Side-chain swaps in a nanobody against an ACT domain protein

The target is an ACT domain-containing protein from Bacillota, possibly a single domain of a longer chain. The site is made mostly of beta strands and their neighboring loops, and it presents aromatic, aliphatic, polar and charged side chains.

Target sequence: MLVNQIAVFLENRKGRICEFSRVLKEADVNIQAMSIADTMEYGILRAITDNNEKAIKVLKENGFNVASTDLVGFKVDDKPGEMYKVLQILDEHKINIAYLYSFARAGAAKSVILLKVDDNDETMKILKASGINLIDDNVL

Starting binder, a nanobody of 116 residues: EVQLVESGGGQVETGGSLRLSCQASGSNFGLLIVAWFRQRPGKEREFVATINLYTGFTTYGSSVKGRFTISRDNAKSTVYLQMNSLKPEDTAVYYCYAGNDVSYSWGQGTQVTVSS

The predicted pose of the binder on its target:
């Protein structure tokens, strides 16, 4: 089970981020998390929305070059050391983590962790075998 | 990491054509897009064209729309920029850019010179 993310190429970052947000607002799509893989004036915007299929459709219709990618997701208790335990397991198995999202909602007992890794299937198997419960789009 | 090799630059007369190539190799993660940018004398680097490597979706900068065409040959890991109806204003160093949600790379650039 994977968490789907959209990736949007911003050929001119000035104004295009605002346009991205407007397009999704008009389509009634909520942005749950986002970040920019910043390369100065150009780059890839990463976003997780509540309706990625609709987001991709409307973004393409508005001239954005967009694709989707999958992340491995899990939750950890929001306590010191809980993320370290999981990351240690992945490090022992030589899993390369290209980037991650780590966030918690106010009042939540658990933090959400989303990982970009080389091999999603291998990483999921390792986490499951270690008793880590994976999440998908529905659990966000 | 992705390595990019550009070719096909040169000198051409106004109204002529050139085809640039960008060949990609390497990468821990698959590329999502390839783009062409250019830097005209005394100007900042500007967007020319991009192609989505999975869907084939393309977009173009306004100054080249209708004259330039970006295309791909996935079997050769190569993206092309066909430049038609060239003008002296198209004189620039053309750079290939490739990236995904993880990382990006630039090529070394290839000079295009359009004489009047």
């Amino acid at each position: 089970m994977l968490v789907n993310q959209i990736a949007v190429f911003l050929e001119n970052r000035k104004g295009r981020i605002c346009e991205f947000s407007r397009v999704l607002k008009e389509a009634d799509v909520n942005i749950q998390a986002m970040s920019i893989a910043d390369t100065m004036e150009y780059g890839i915007l990463r976003a997780i929305t509540d309706n990625n299929e609709k987001a991709i459709k409307v973004l393409k219709e508005n001239g954005f070059n967009v694709a989707s990618t999958d992340l491995v997701g899990f939750k950890v208790d929001d306590k010191p050391g809980e993320m370290y335990k999981v990351l240690q397991i992945l490090d022992e198995h030589k899993i390369n983590i290209a980037y991650l999202y780590s966030f918690a909602r106010a009042g939540a007992a658990k933090s959400v962790i989303l990982l970009k890794v080389d091999d999603n299937d291998e990483t999921m198997k390792i986490l499951k075998a270690s008793g880590i419960n994976l999440i998908d789009d529905n659990v966000l | 990491e992705v390595q990019l090799v550009e070719s096909g630059g040169g000198q051409v007369e106004t109204g002529g054509s050139l085809r640039l190539s960008c060949q990609a190799s390497g990468s821990n993660f698959g590329l999502l897009i390839v783009a062409w940018f250019r830097q005209r004398p005394g100007k900042e680097r500007e967007f020319v064209a991009t192609i989505n490597l999975y869907t084939g979706f393309t977009t173009y900068g306004s100054s080249v729309k209708g004259r330039f065409t970006i295309s791909r040959d996935n079997a050769k890991s190569t993206v092309y920029l066909q430049m038609n109806s060239l003008k002296p204003e198209d004189t620039a160093v053309y750079y290939c850019y490739a990236g995904n949600d993880v990382s990006y790379s630039w090529g070394q650039g290839t000079q295009v010179t359009v004489s009047s």

Residues are numbered sequentially along each chain, not by an antibody scheme. Every structure and binding outcome described here is a computational prediction, not a measurement. Each mutant carries one swap and is compared with the reference, meaning the best design so far.

Engineered into the starting binder, Leu31Asp in CDR1 is predicted to loosen binding. Neither side chain makes a lasting contact with the target, so direct contacts do not explain the loss. The binder does shift, with its framework gaining contacts to target Glu41 and Tyr42 while its Phe29 leaves target Ala98, Lys116 and Asp118.

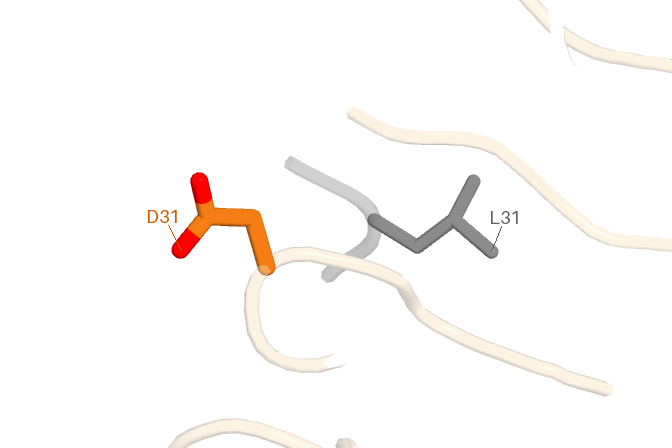
Leu31Asp, with the old binder laid onto the new pose, the old side chain gray and the new one orange; target residues, blue in close-ups, are too distant to appear here. Dashes in these pictures mark polar contacts in a single prediction; a bond that most other predictions lack is treated as absent in the text.

The Phe57Asn swap in CDR2 is expected to leave the binder much less able to bind. Phenylalanine rests against target Gly63, Phe64 and Asn65, whereas the mutant cannot be placed reliably on the target. A small polar amide probably cannot replace the ring's broad packing surface.

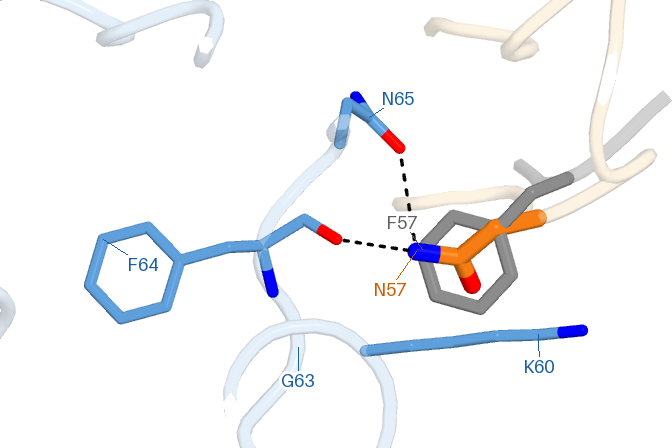
Phe57Asn beside target Lys60, Gly63, Phe64 and Asn65.

Here Tyr97Arg, at the base of CDR3, sharply lowers predicted binding. Tyrosine lies against target Phe9, and with arginine no convincing complex emerges. A flexible, charged side chain is likely a poor substitute in this pairing of aromatic rings.

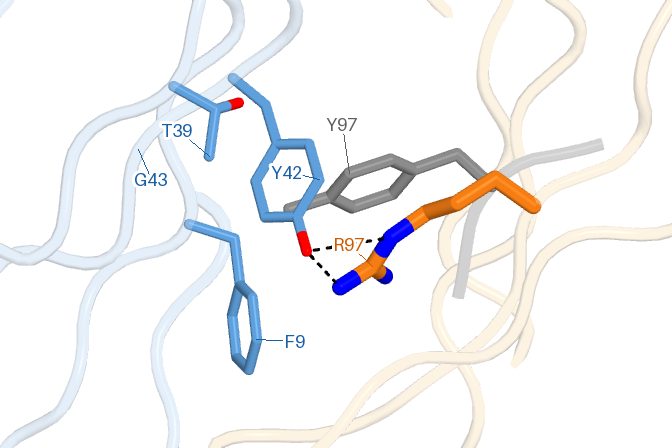
Tyr97Arg with target Phe9, Thr39, Tyr42 and Gly43.

With Asn100Asp in CDR3, the binder is predicted to hold the target far less firmly. Asparagine only grazes target Ile44, and the mutant's position is uncertain. So slight a contact explains little, although the swap keeps nearly the same shape, which points to charge or hydrogen bonding.

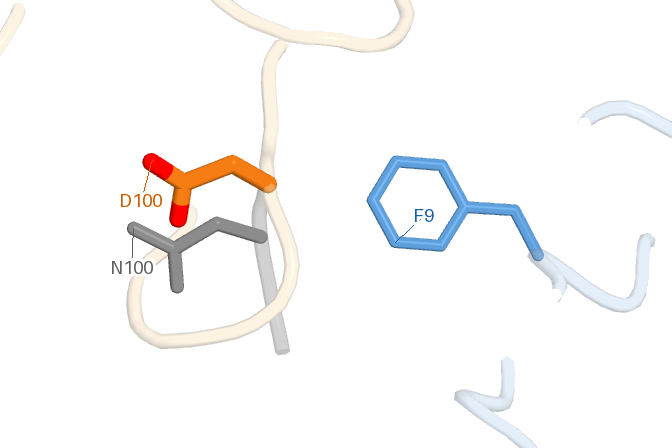
Asn100Asp near target Phe9.

When introduced into this binder, Ala35Val greatly impairs modelled binding. The methyl group of this CDR1 alanine touches target Phe9, and the valine mutant has no dependable fit. There may be no room for a branched side chain so close to the ring.

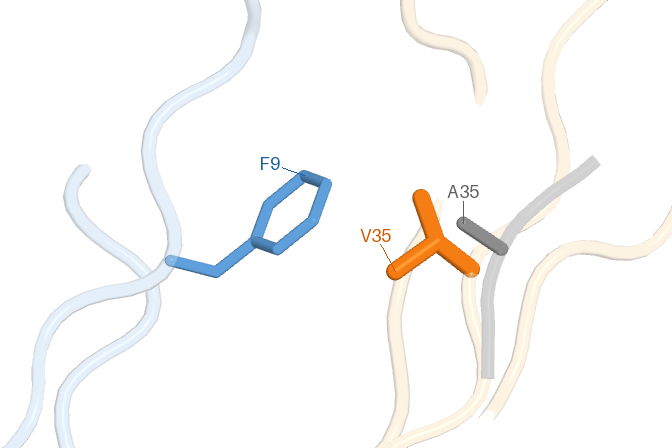
Ala35Val beside target Phe9.

The Thr50Glu mutant's predicted affinity decreases steeply. This CDR2 threonine contacts target Phe9 and Asn65, while glutamate leaves the binding mode unresolved. Its extra length, or its charge beside a nonpolar ring, could be responsible. The starting design is still the reference.

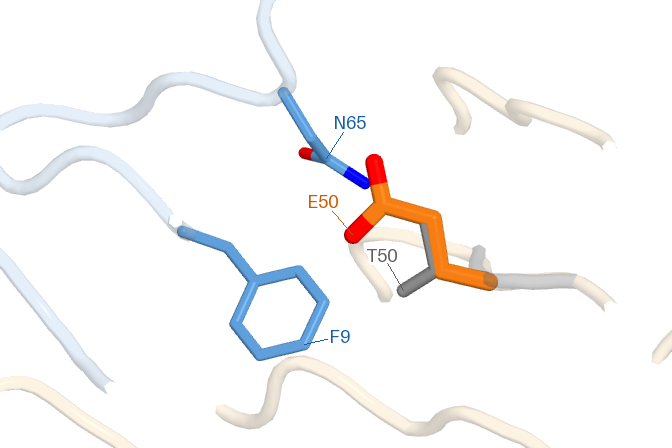
Thr50Glu laid onto the earlier design's pose, with target Phe9 and Asn65.

Engineered into the reference, Tyr104Leu in CDR3 loosens computed binding considerably. Tyrosine leans on target Thr39, but leucine meets target Ile44 instead. Binder Tyr97 picks up target Tyr42, and binder Phe29 again leaves target Ala98, Lys116 and Asp118. The reach of tyrosine toward the target loop may be what leucine lacks.

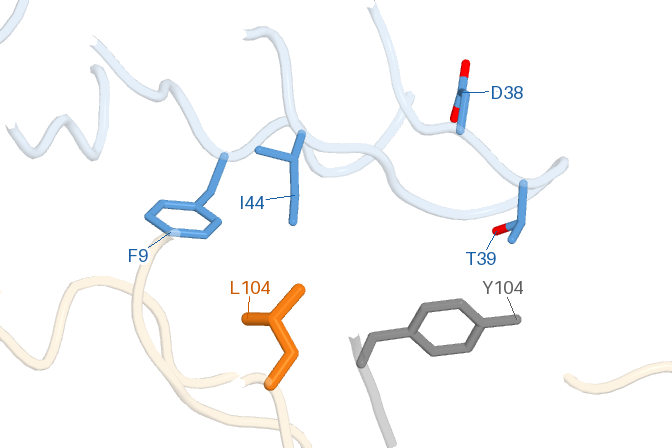
Tyr104Leu among target Phe9, Asp38, Thr39 and Ile44.

The Leu32Tyr swap in CDR1 is expected to leave the binder better able to bind, and this mutant becomes the reference. Leucine touches target Thr69. Tyrosine instead settles against target Ala7, Ile44 and Ala67 and hydrogen bonds to the backbone of Ala7 and Phe9. A ring tipped with a hydroxyl plausibly suits strands that offer both nonpolar side chains and backbone partners. Binder Phe29 loses the same contacts as before, so these appear dispensable.

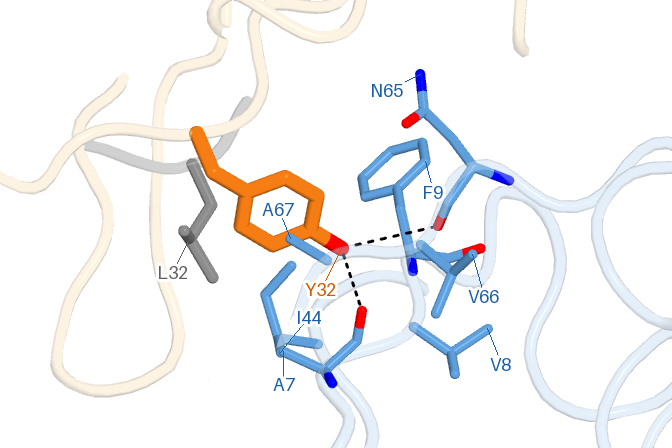
Leu32Tyr with target residues including Ala7, Phe9, Ile44 and Ala67.

Here Thr59Ser in CDR2 keeps predicted binding about steady. Both residues merely brush target Gly63, so threonine's extra methyl group seems to matter little. Binder Thr50 and the backbone of binder Ile51 gain hydrogen bonds to target Asn65 without a clear net benefit, and the reference keeps threonine.

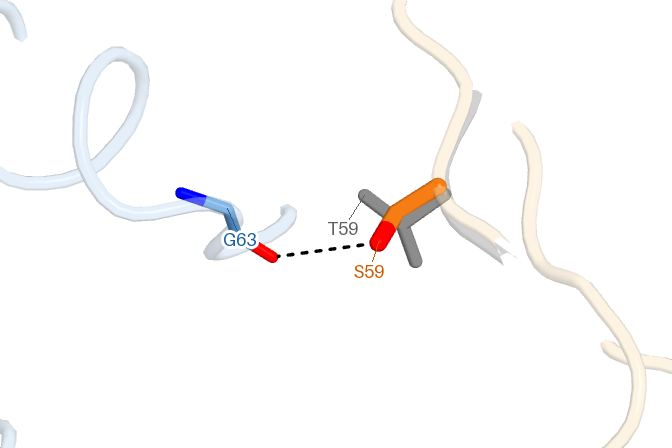
Thr59Ser next to target Gly63.

With Tyr97Met, the binder is predicted to hold the target less firmly. Methionine keeps the contact with target Phe9 and adds one with Tyr42, but binder Asp101 no longer packs against target Thr69, nor binder Tyr104 against target Asp38. The rigid ring may support CDR3 better than a flexible chain does, and it is retained.

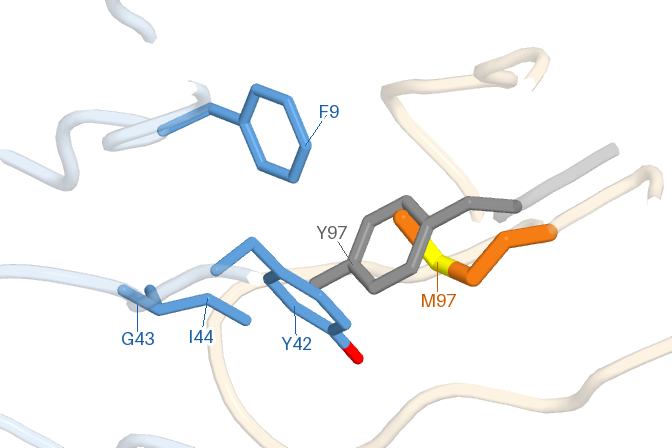
Tyr97Met with target Phe9, Tyr42, Gly43 and Ile44.

When introduced into the reference, Tyr32Gly has little effect on modelled binding. All the tyrosine's contacts disappear, yet binder Ile33 now reaches target Ala67, and binder Thr50 and Ile51 hydrogen bond to target Asn65. These gains may compensate, or part of the earlier improvement may come from removing leucine. Tyrosine stays in the reference, although its contacts are evidently not essential.

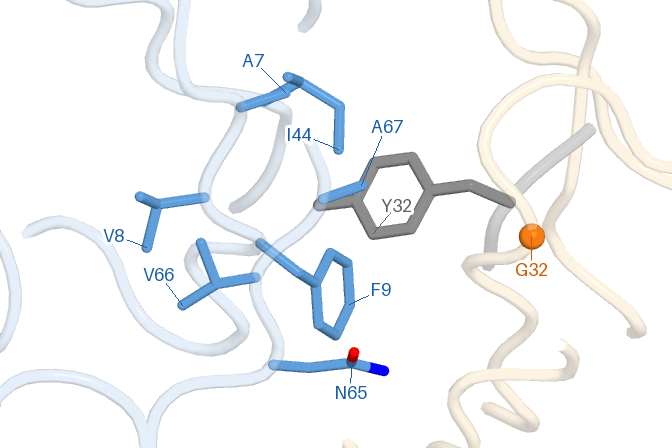
Tyr32Gly with target residues including Ala7, Phe9, Asn65 and Ala67.

The Ile33Phe mutant's predicted affinity increases, and this CDR1 swap joins Leu32Tyr in the reference. Isoleucine touches target Phe9 and Asn65. Phenylalanine keeps both and extends over target Ala7, Ile44, Val66 and Ala67, which suggests that its flat ring covers this largely nonpolar surface more fully. Binder Tyr32 also gains a hydrogen bond to target Lys116, while binder Asp101 gives up its packing against target Thr69.

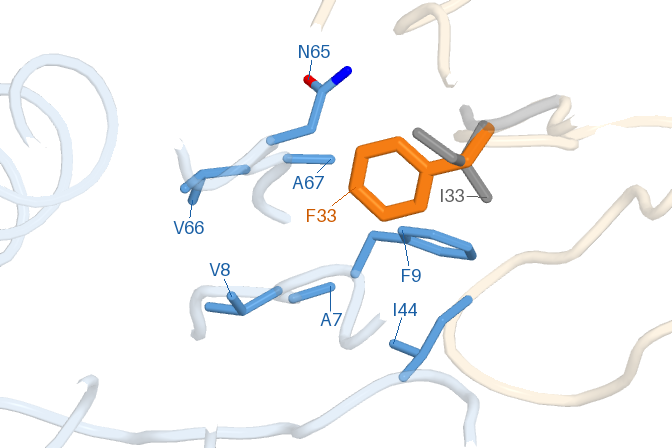
Ile33Phe with target residues including Ala7, Phe9, Ile44, Asn65, Val66 and Ala67.

Engineered into this reference, Thr50Tyr is predicted to loosen binding severely. Threonine sits against target Phe9, and the mutant finds no trustworthy placement. Because glutamate and tyrosine both fare badly despite their different chemistry, limited space is the likeliest shared cause.

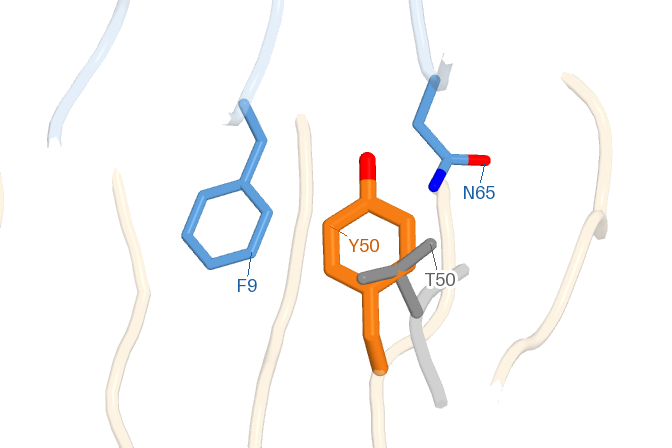
Thr50Tyr beside target Phe9 and Asn65.

The Phe57Leu swap is expected to leave the binder less able to bind. In the current reference, phenylalanine spans target Lys60 and Asn65. Leucine preserves the packing and backbone hydrogen bond with Asn65 but falls short of Lys60. Together with the asparagine mutant, this suggests that the position needs the size of a ring as well as nonpolar character.

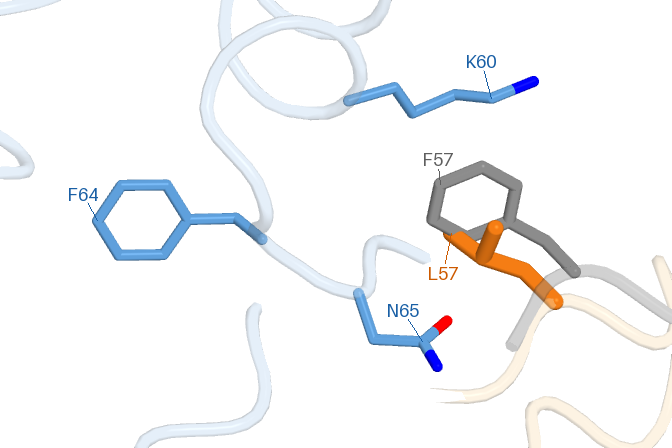
Phe57Leu beside target Lys60, Phe64 and Asn65.

Here Asn100Gln lowers computed binding by a wide margin. Either amide only skims target Ile44, but the longer one comes with changes nearby. Binder Tyr32 trades its hydrogen bond to target Lys116 for contact with Ile44, and binder Val102 also loses Lys116. Since aspartate is costly too, asparagine may help set the shape of CDR3.

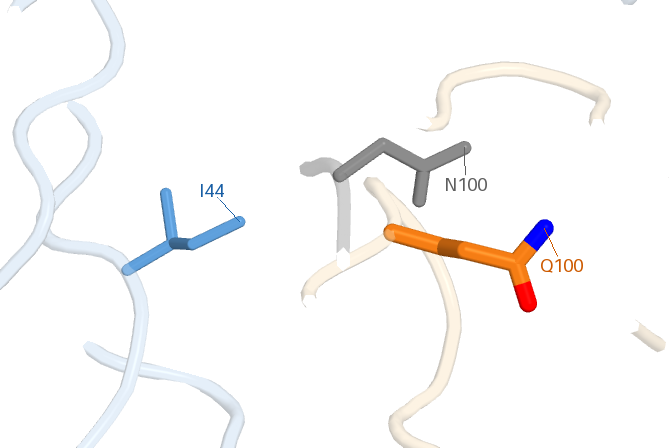
Asn100Gln near target Ile44.

With Tyr97Arg, now alongside binder Tyr32 and Phe33, the binder is predicted to hold the target less firmly. Arginine forms a salt bridge with target Asp38 and a hydrogen bond with Tyr42, and binder Glu44 is no longer close to the like-charged target Glu41. However, the contact between position 97 and target Phe9 is gone, and the polar gains apparently do not repay the loss of the ring.

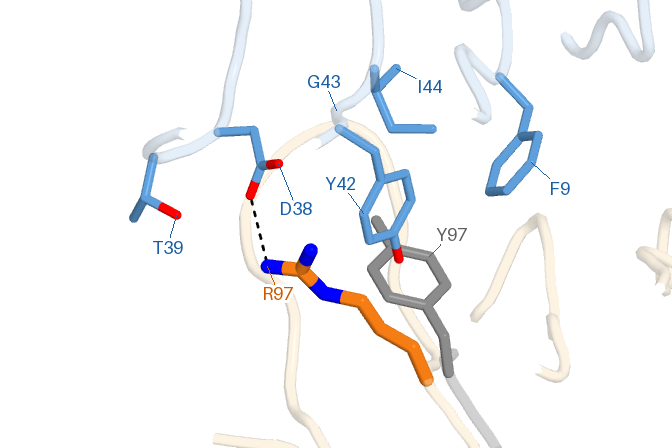
Tyr97Arg with target residues including Phe9, Asp38 and Tyr42.

The best design overall carries Leu32Tyr and Ile33Phe. It is predicted to bind far better than the starting design, and its interface is modelled with confidence.

Final sequence: EVQLVESGGGQVETGGSLRLSCQASGSNFGLYFVAWFRQRPGKEREFVATINLYTGFTTYGSSVKGRFTISRDNAKSTVYLQMNSLKPEDTAVYYCYAGNDVSYSWGQGTQVTVSS

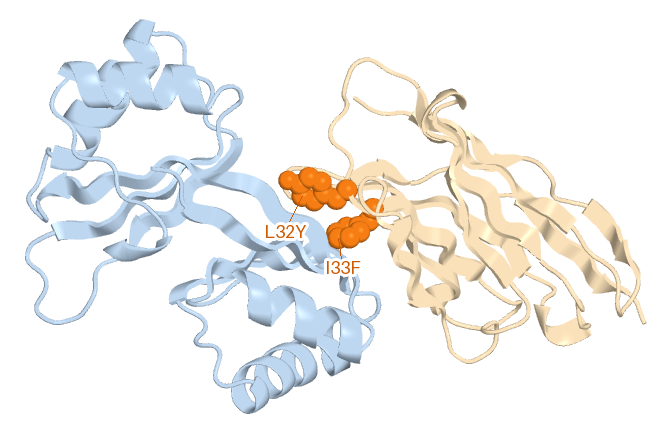
The final complex, with the target pale blue, the binder pale orange and the Leu32Tyr and Ile33Phe side chains as orange spheres.

The predictions favor a binder that closely surrounds target Phe9, using aromatic rings at binder positions 33, 37, 47 and 97 and small side chains at 35 and 50. Around this center, they favor binder Phe57 against target Lys60 and Asn65, and binder Tyr104 against target Asp38. Binder Asp101 forms a salt bridge with target Lys116, binder Val102 covers target Ala98 and Tyr99, and binder Trp106 meets target Tyr42, although no swap tests these three or the rings at 37 and 47. Binder position 32 does better with tyrosine than with leucine, yet glycine serves about as well when tested beside Ile33, and position 59 accepts threonine or serine. The changes to avoid in the binder are added bulk at 35 or 50, loss of the rings at 57, 97 or 104, aspartate at 31, and even conservative replacements of Asn100.